Researcher: The target is an alphaproteobacterial anti-anti-sigma factor, possibly a single domain of it: MIRLEESFLRVVMWLPESFDFRLRREFLMIYQNRPPETFYKIDFRAVTSIDSSALGMLLLMRSYCGEGNARIRLVHCNERIRKILKTALFDEYFDMT

The starting binder is a 92-residue minibinder: MLTEEALEVLRLFGDFYREYREGILEELAEAEGSGNSDELRKEIEEFFDEADELVEEMRKARKAGDEEKLQEAIMQFIFATARFFKKLDKLQ

Co-folded model of the target and the binder:
Amino acid sequence: MIRLEESFLRVVMWLPESFDFRLRREFLMIYQNRPPETFYKIDFRAVTSIDSSALGMLLLMRSYCGEGNARIRLVHCNERIRKILKTALFDEYFDMT
Amino acid sequence: MLTEEALEVLRLFGDFYREYREGILEELAEAEGSGNSDELRKEIEEFFDEADELVEEMRKARKAGDEEKLQEAIMQFIFATARFFKKLDKLQ
Repeated sequence: MIRLEESFLRVVMWLPESFDFRLRREFLMIYQNRPPETFYKIDFRAVTSIDSSALGMLLLMRSYCGEGNARIRLVHCNERIRKILKTALFDEYFDMT
Repeated sequence: MLTEEALEVLRLFGDFYREYREGILEELAEAEGSGNSDELRKEIEEFFDEADELVEEMRKARKAGDEEKLQEAIMQFIFATARFFKKLDKLQ
């Protein structure tokens, strides 16, 4: 469901249309066995629907990757998704450029 | 007074929380064939209790027009969710 592109210490994750609780185990499996210093680019271009669990999944990933040292970039969020993330202060927790 | 964006997020949390409880209950149903069902049930009940309280705090903040309290409750909910997921992952 989540499509991956991998290279050394770099993973691109293409999220499906719905980023919700049903993805939890798949999402965890992507990062839990890689070095915390791995760079992740999480591509939201297909995402039209998220739930509050998705926000929890992102925070848990950030914690595993070293909190303020985490190398996670969120890209191609549509306007609605960007507003949701900004309201939750995720622009302070993640690189959303 | 709440901005239109804050009201949209509040609706999102209310709607997604209902679907979320269904998803968590599906996880419990899968786990009831394992040796961890009693502990998983306890963790789920504790999470639902905390989440219910935080959703009520969101509702109160909305009624009061208090965006700072709304944002705080939203963040507390998201952190509680992350903690809960960490516990679920340990209980496989």

What does the site look like?

Modeller: It is mostly helical. The target offers hydrophobic surface at F21, L55, L59, L60, I84, F90 and Y93, small residues at S52, S53 and G56, and positive charge at R22, R24, R25, R80 and K83. The binder meets it with helices 1 and 3. Every structure and outcome here reflects a computed view of that interface, with nothing measured in a lab. Swaps always name binder residues, and the baseline is the best design so far.

Researcher: Would V9->L/L88->D be a step backward?

Modeller: Yes, predicted binding worsens greatly. In the baseline, V9 rests on target T87 and L88 on target R24. The mutant has no reliable docked structure, so contacts cannot say why. Aspartate might seem to suit arginine, but it gives up leucine's hydrophobic surface.

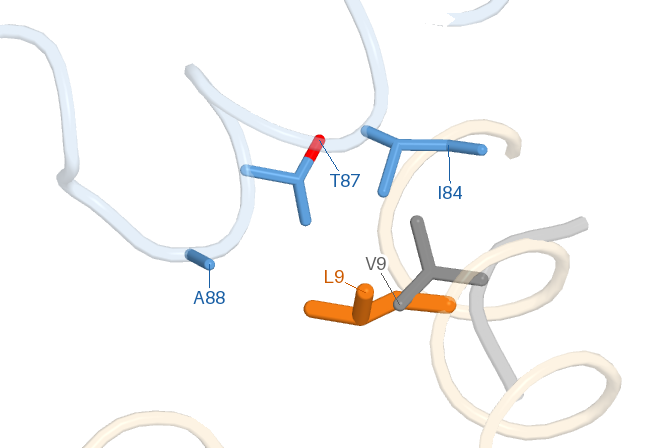
V9->L near target I84, T87 and A88, with the old side chain gray, the new one orange and target residues blue. The close-ups each come from a single predicted structure, whose polar contacts are dashed; the text counts only contacts that most of the models share.

Researcher: Is E5->D/L12->M/F13->Y/K86->Q a better binder than the baseline?

Modeller: No, it is predicted to be poorer. The swapped positions keep their respective target partners, K83, I84, S52 and L60, and D5 adds a salt bridge to K83. The cost may lie elsewhere: binder Q71 loses its hydrogen bond to the target T87 backbone, F79 leaves target Y93, and F85 leaves target M57.

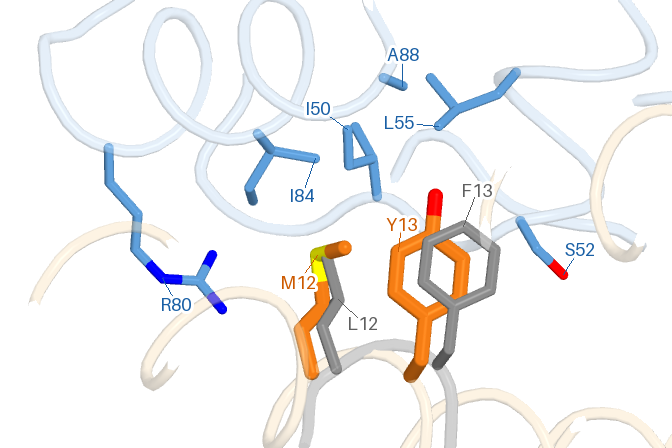
L12->M/F13->Y near target S52, L55 and I84.

Researcher: True or false: F13->W/I78->L/F85->N/L88->F would favor binding.

Modeller: False; it is expected to disfavor binding. Binder W13, L78 and F88 each reach more of the target, but N85 no longer covers target S53, G56 and M57 as phenylalanine does. A small amide may fill that space poorly, though the swaps cannot be separated.

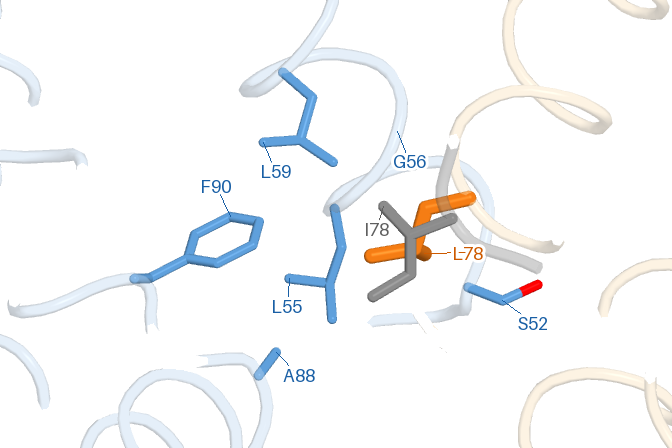
I78->L near target L55, G56, L59 and F90.

Researcher: Could I24->R/E30->D/M75->L/F85->Q weaken the interaction?

Modeller: Yes, the prediction is much weaker. Binder position 24 trades packing on target F21 for a positive charge beside target R22. Binder positions 27 and 30 lose their salt bridges, and L75 only grazes target A88 and Y93. Q85 hydrogen-bonds to the backbone of target S53 and M57, apparently too little to compensate.

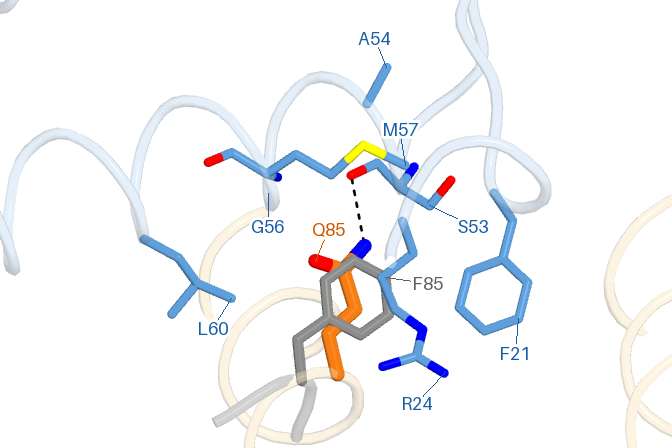
F85->Q near target F21, R24, S53 and M57.

Researcher: Is Y20->W/F85->W a neutral change?

Modeller: No, it is predicted to be highly detrimental, with no dependable binding arrangement. In the baseline, both rings lie against target F21 and S53, so larger rings might crowd each other there.

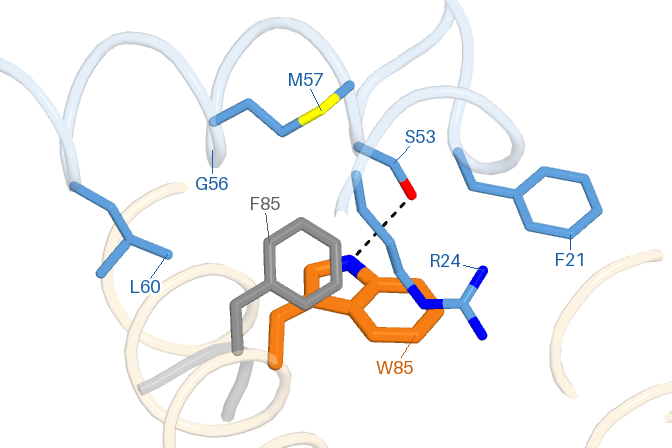
F85->W near target F21, S53 and G56.

Researcher: Would Q71->F/I78->V/F85->I/D89->E set the binder back?

Modeller: Yes, far back in the prediction, and the docking is too uncertain to read. Phenylalanine cannot make Q71's side-chain hydrogen bond to target T87. Valine and isoleucine offer less surface than the residues they replace, and glutamate lengthens the side chain bridging to target R24. Any of these could contribute.

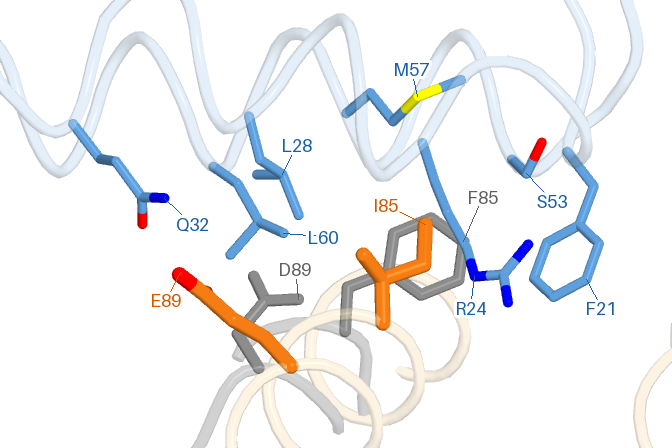
F85->I/D89->E near target F21, R24, L28 and M57.

Researcher: Does E5->Y/L12->M/I78->M/K86->R bind better than the baseline?

Modeller: No, it is modelled as far poorer. The original residues touch target K83, I84, the L55, L59 and F90 patch, and L60, respectively. No convincing complex emerges with the replacements, leaving the cause open.

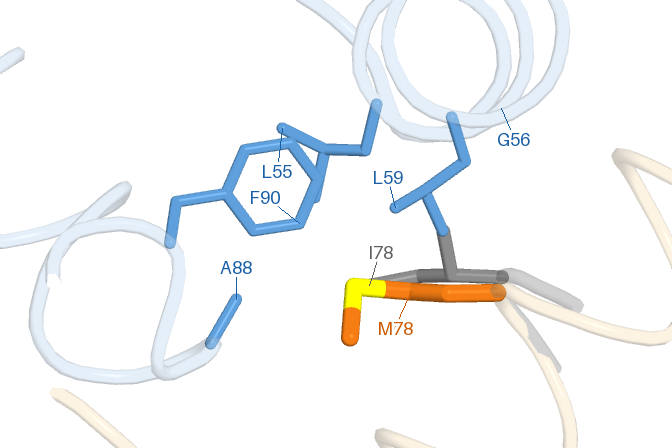
I78->M near target L55, L59 and F90.

Researcher: True or false: E26->D/F85->T would help binding.

Modeller: False; it is predicted to hurt. Binder position 26, previously without a steady partner, gains a salt bridge to target R22. But T85 touches only target R24, giving up F21, S53, G56 and M57. The lost ring probably outweighs the new charge pair.

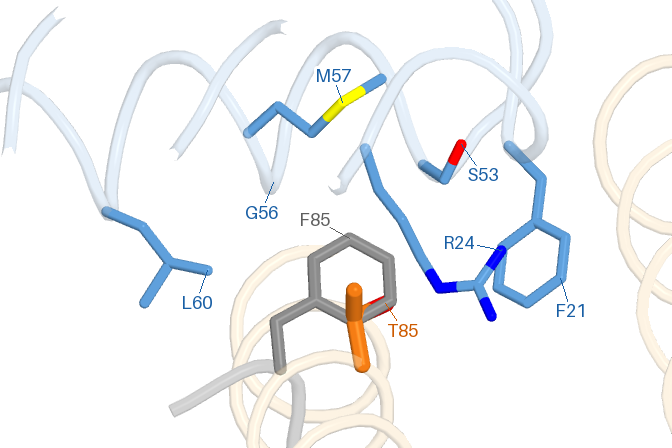
F85->T near target F21, R24, G56 and M57.

Researcher: Could E5->V/F85->V loosen the complex?

Modeller: Yes, considerably, according to the prediction. Binder position 5 moves from target K83 to T87. V85 keeps target F21 and R24 but misses S53, G56 and M57, while binder I78 and F79 lose target F90 and Y93. Hydrophobicity alone seems insufficient at position 85.

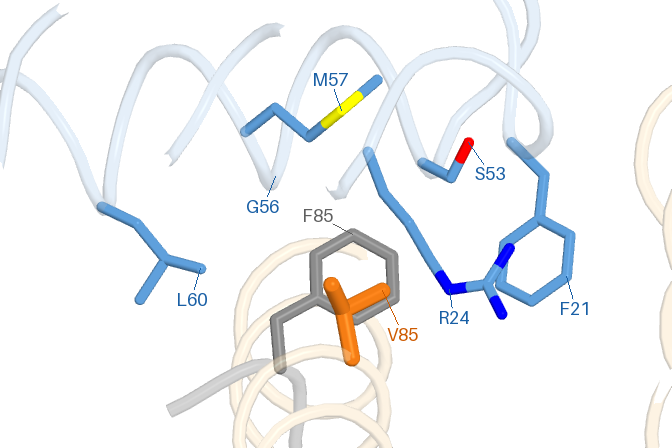
F85->V near target F21, R24, S53 and M57.

Researcher: Is V9->L/F13->N/A29->E/I78->A neutral for binding?

Modeller: No, it brings a large predicted benefit, and all four swaps enter the baseline. L9 reaches target A88 as well as T87. N13 hydrogen-bonds to target S52, a natural partner for an amide. A78 keeps only target L55, and E29 has no steady partner. Binder F16 and E19 gain target F21, while E27 loses its salt bridges.

Less bulk at 78 may let the helices settle differently, but no swap can take sole credit. Since V9->L is tolerated here, L88->D becomes the likelier culprit in the first mutant.

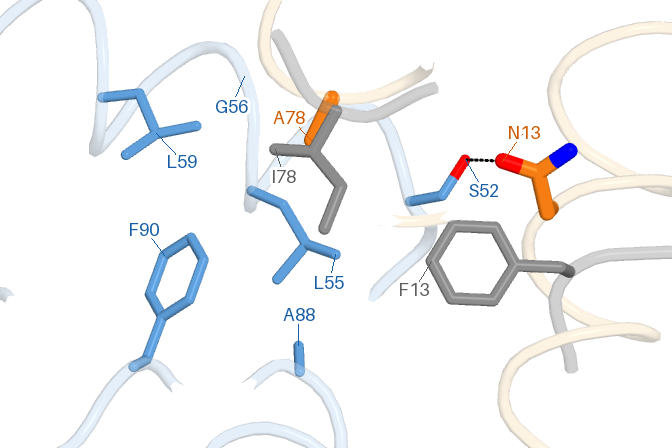
I78->A/F13->N near target S52, L55, L59 and F90.

Researcher: Would E72->Q/M75->L be a step backward?

Modeller: No, a predicted step forward, so both join the baseline. L75 keeps target F90 and Y93 while releasing A88. Q72 now brushes target L89, and binder Q71 packs against it. Leucine may suit the aromatic patch, and dropping a charge may help beside target L89. M75->L also appeared in a losing mutant, so context seems to matter.

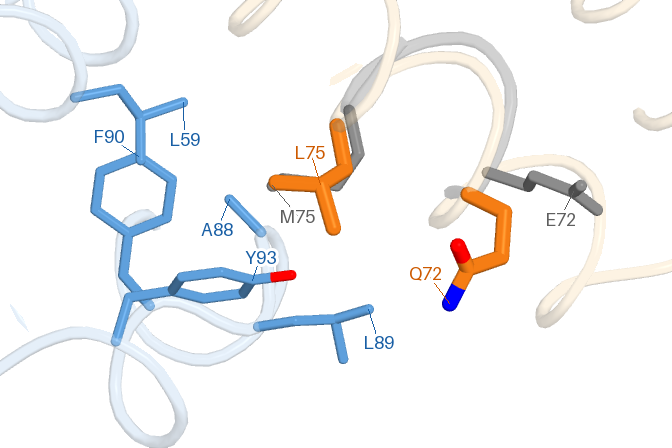
M75->L/E72->Q near target L89, F90 and Y93.

Researcher: Is L12->G/L75->P the better binder, compared with this baseline?

Modeller: No, it is computed to be far poorer. G12 has no side chain to cover target I84, and P75 trades target F90 and Y93 for A88. Binder E5 and L9 also leave target T87. Glycine and proline both tend to destabilize helices, which may compound the lost packing.

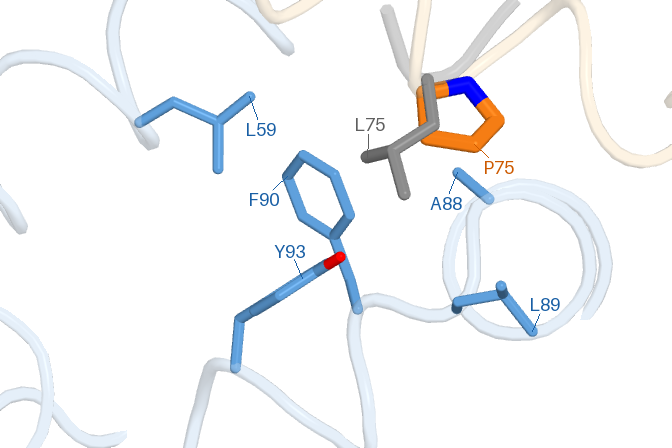
L75->P near target A88, F90 and Y93.

Researcher: True or false: T3->S/K86->G would favor binding.

Modeller: False; predicted binding is about unchanged, and the baseline stays. Binder position 3 lies in a loop with no steady partner either way. G86 gives up most of lysine's contact with target L60, suggesting that this contact contributes little.

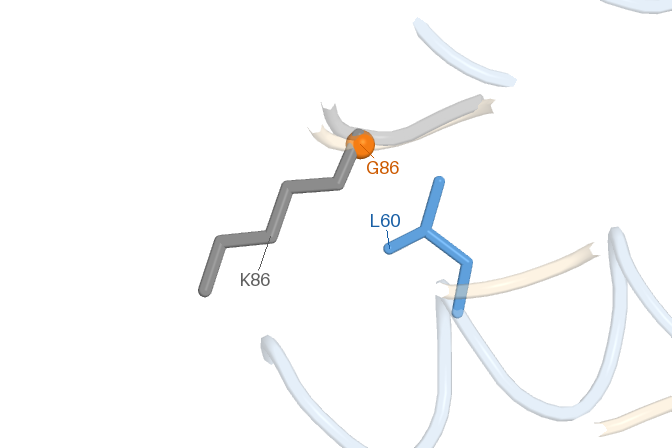
K86->G near target L60.

Researcher: Could L9->I/N13->Q/E19->Q/L75->M weaken the interaction?

Modeller: Yes, it is expected to weaken it greatly. I9 shifts from target T87 and A88 to I84. Q19 loses target F21 and, being uncharged, the salt bridge to R22. M75 loses target F90 while gaining A88 and L89, and Q13 stays on target S52. Chemically modest swaps can together rearrange much of an interface.

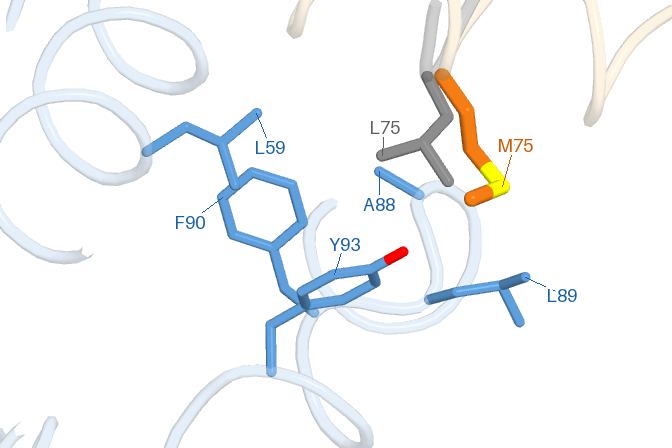
L75->M near target A88, L89, F90 and Y93.

Researcher: Is E8->S/L88->F a neutral change?

Modeller: No, it is strongly detrimental in the prediction. Short, uncharged S8 loses the salt bridge to target R80, while F88 still rests on target R24. The binder shifts, with L9 leaving target T87 and A88 for R80. E8 may help hold helix 1 in place, though the bulkier F88 could also drive the shift.

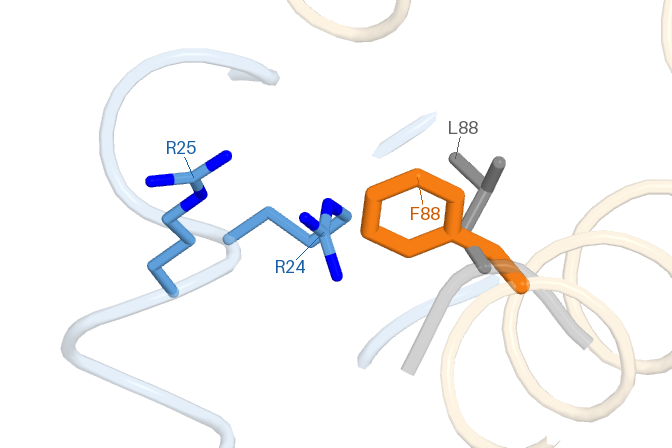
L88->F near target R24 and R25.

Researcher: Would E8->Y/N13->L/Y20->M/F85->W be a setback?

Modeller: Yes, a large predicted one. Y8 replaces the salt bridge to target R80 with a hydrogen bond and packing, L13 stays on target S52, and M20 loses target F21. W85 adds target F21 and G56, but binder L12 leaves target I84 and E19 leaves F21. Broader contact at one position does not guarantee a better overall fit.

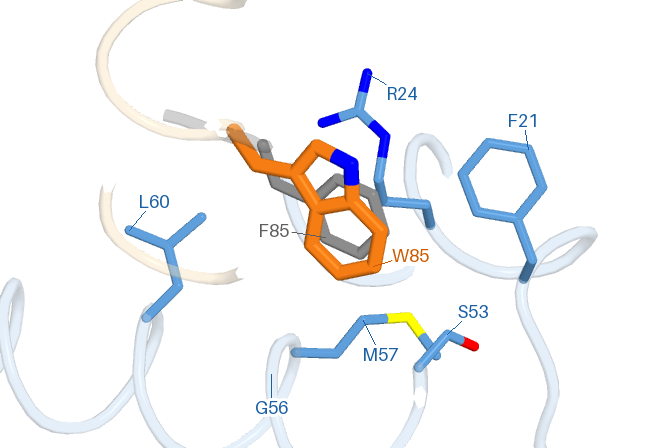
F85->W near target F21, R24, G56 and M57.

Researcher: Does Q72->M/Q92->M make a better binder?

Modeller: No, the prediction puts it on par, so neither swap is kept. M72 loses the faint touch on target L89. At the binder's tip, M92 drops the hydrogen bond to target R24 and just skims R25. Both original contacts look dispensable.

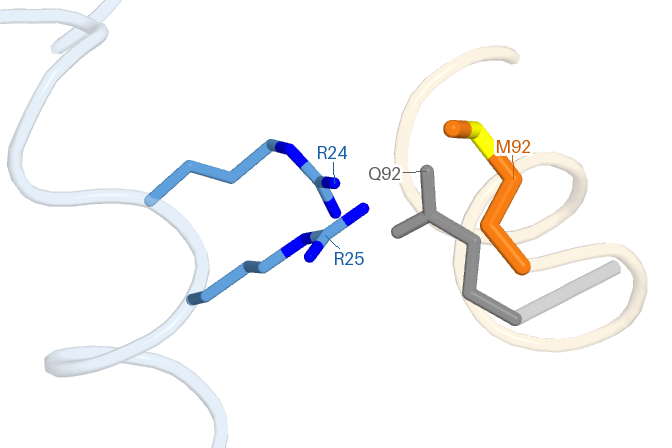
Q92->M near target R24 and R25.

Researcher: True or false: L9->I/E19->Q/N36->L/D89->A would favor binding.

Modeller: False; it is predicted to disfavor it. I9 keeps target A88 but exchanges T87 for I84. Q19 and A89 lose the salt bridges to target R22 and R24, respectively, and their packing on F21 and L28 fades. Binder position 36 stays out of contact. Removing acids opposite arginines is a plausible cause, though L9->I accompanies E19->Q in both mutants that carry it.

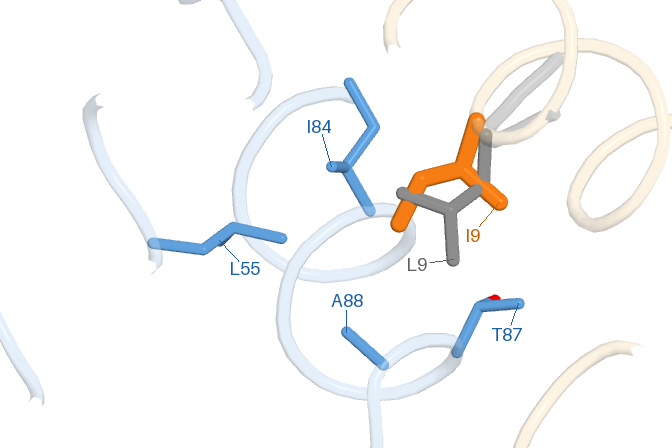
L9->I near target I84, T87 and A88.

Researcher: Which design comes out best overall?

Modeller: The one carrying V9->L/F13->N/A29->E/E72->Q/M75->L/I78->A, with a confidently modelled interface and far better predicted binding than the start: MLTEEALELLRLNGDFYREYREGILEELEEAEGSGNSDELRKEIEEFFDEADELVEEMRKARKAGDEEKLQQAILQFAFATARFFKKLDKLQ

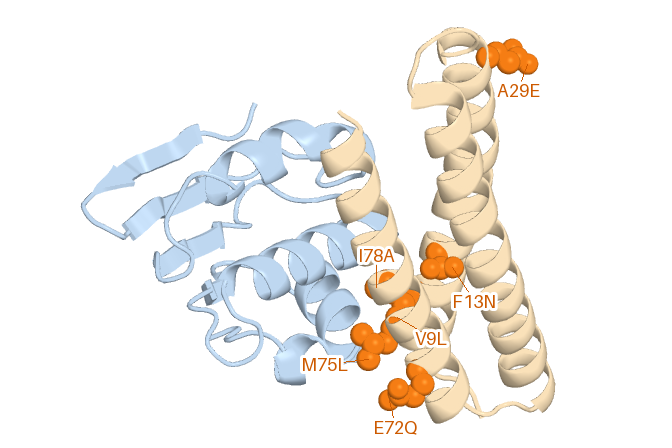
The whole final complex, with the target pale blue, the binder pale orange and side chains that differ from the start as orange spheres.

Researcher: So what does this target want from a binder?

Modeller: On helix 1, the predictions favor leucines at 9 and 12 against target T87, A88 and I84, a small polar residue at 13 by target S52, and aromatics at 16 and 20 on target F21.

On helix 3, they favor glutamine at 71 for the target T87 backbone, leucine at 75 and phenylalanine at 79 against the patch around target Y93, and alanine at 78 by target L55. Phenylalanine at 85 covers target R24, S53 and M57, and every mutant replacing it fares worse, though always with other swaps present. Acids at binder positions 8, 19 and 89 pair with target R80, R22 and R24, while positions 3, 72, 86 and 92 appear tolerant.

The predictions argue against removing those acids, placing positive charge beside target R22, shrinking or enlarging binder F85, and putting glycine or proline at binder positions 12 and 75. Because the swaps come in groups, these preferences are inferences, and they favor overall fit more than sheer bulk.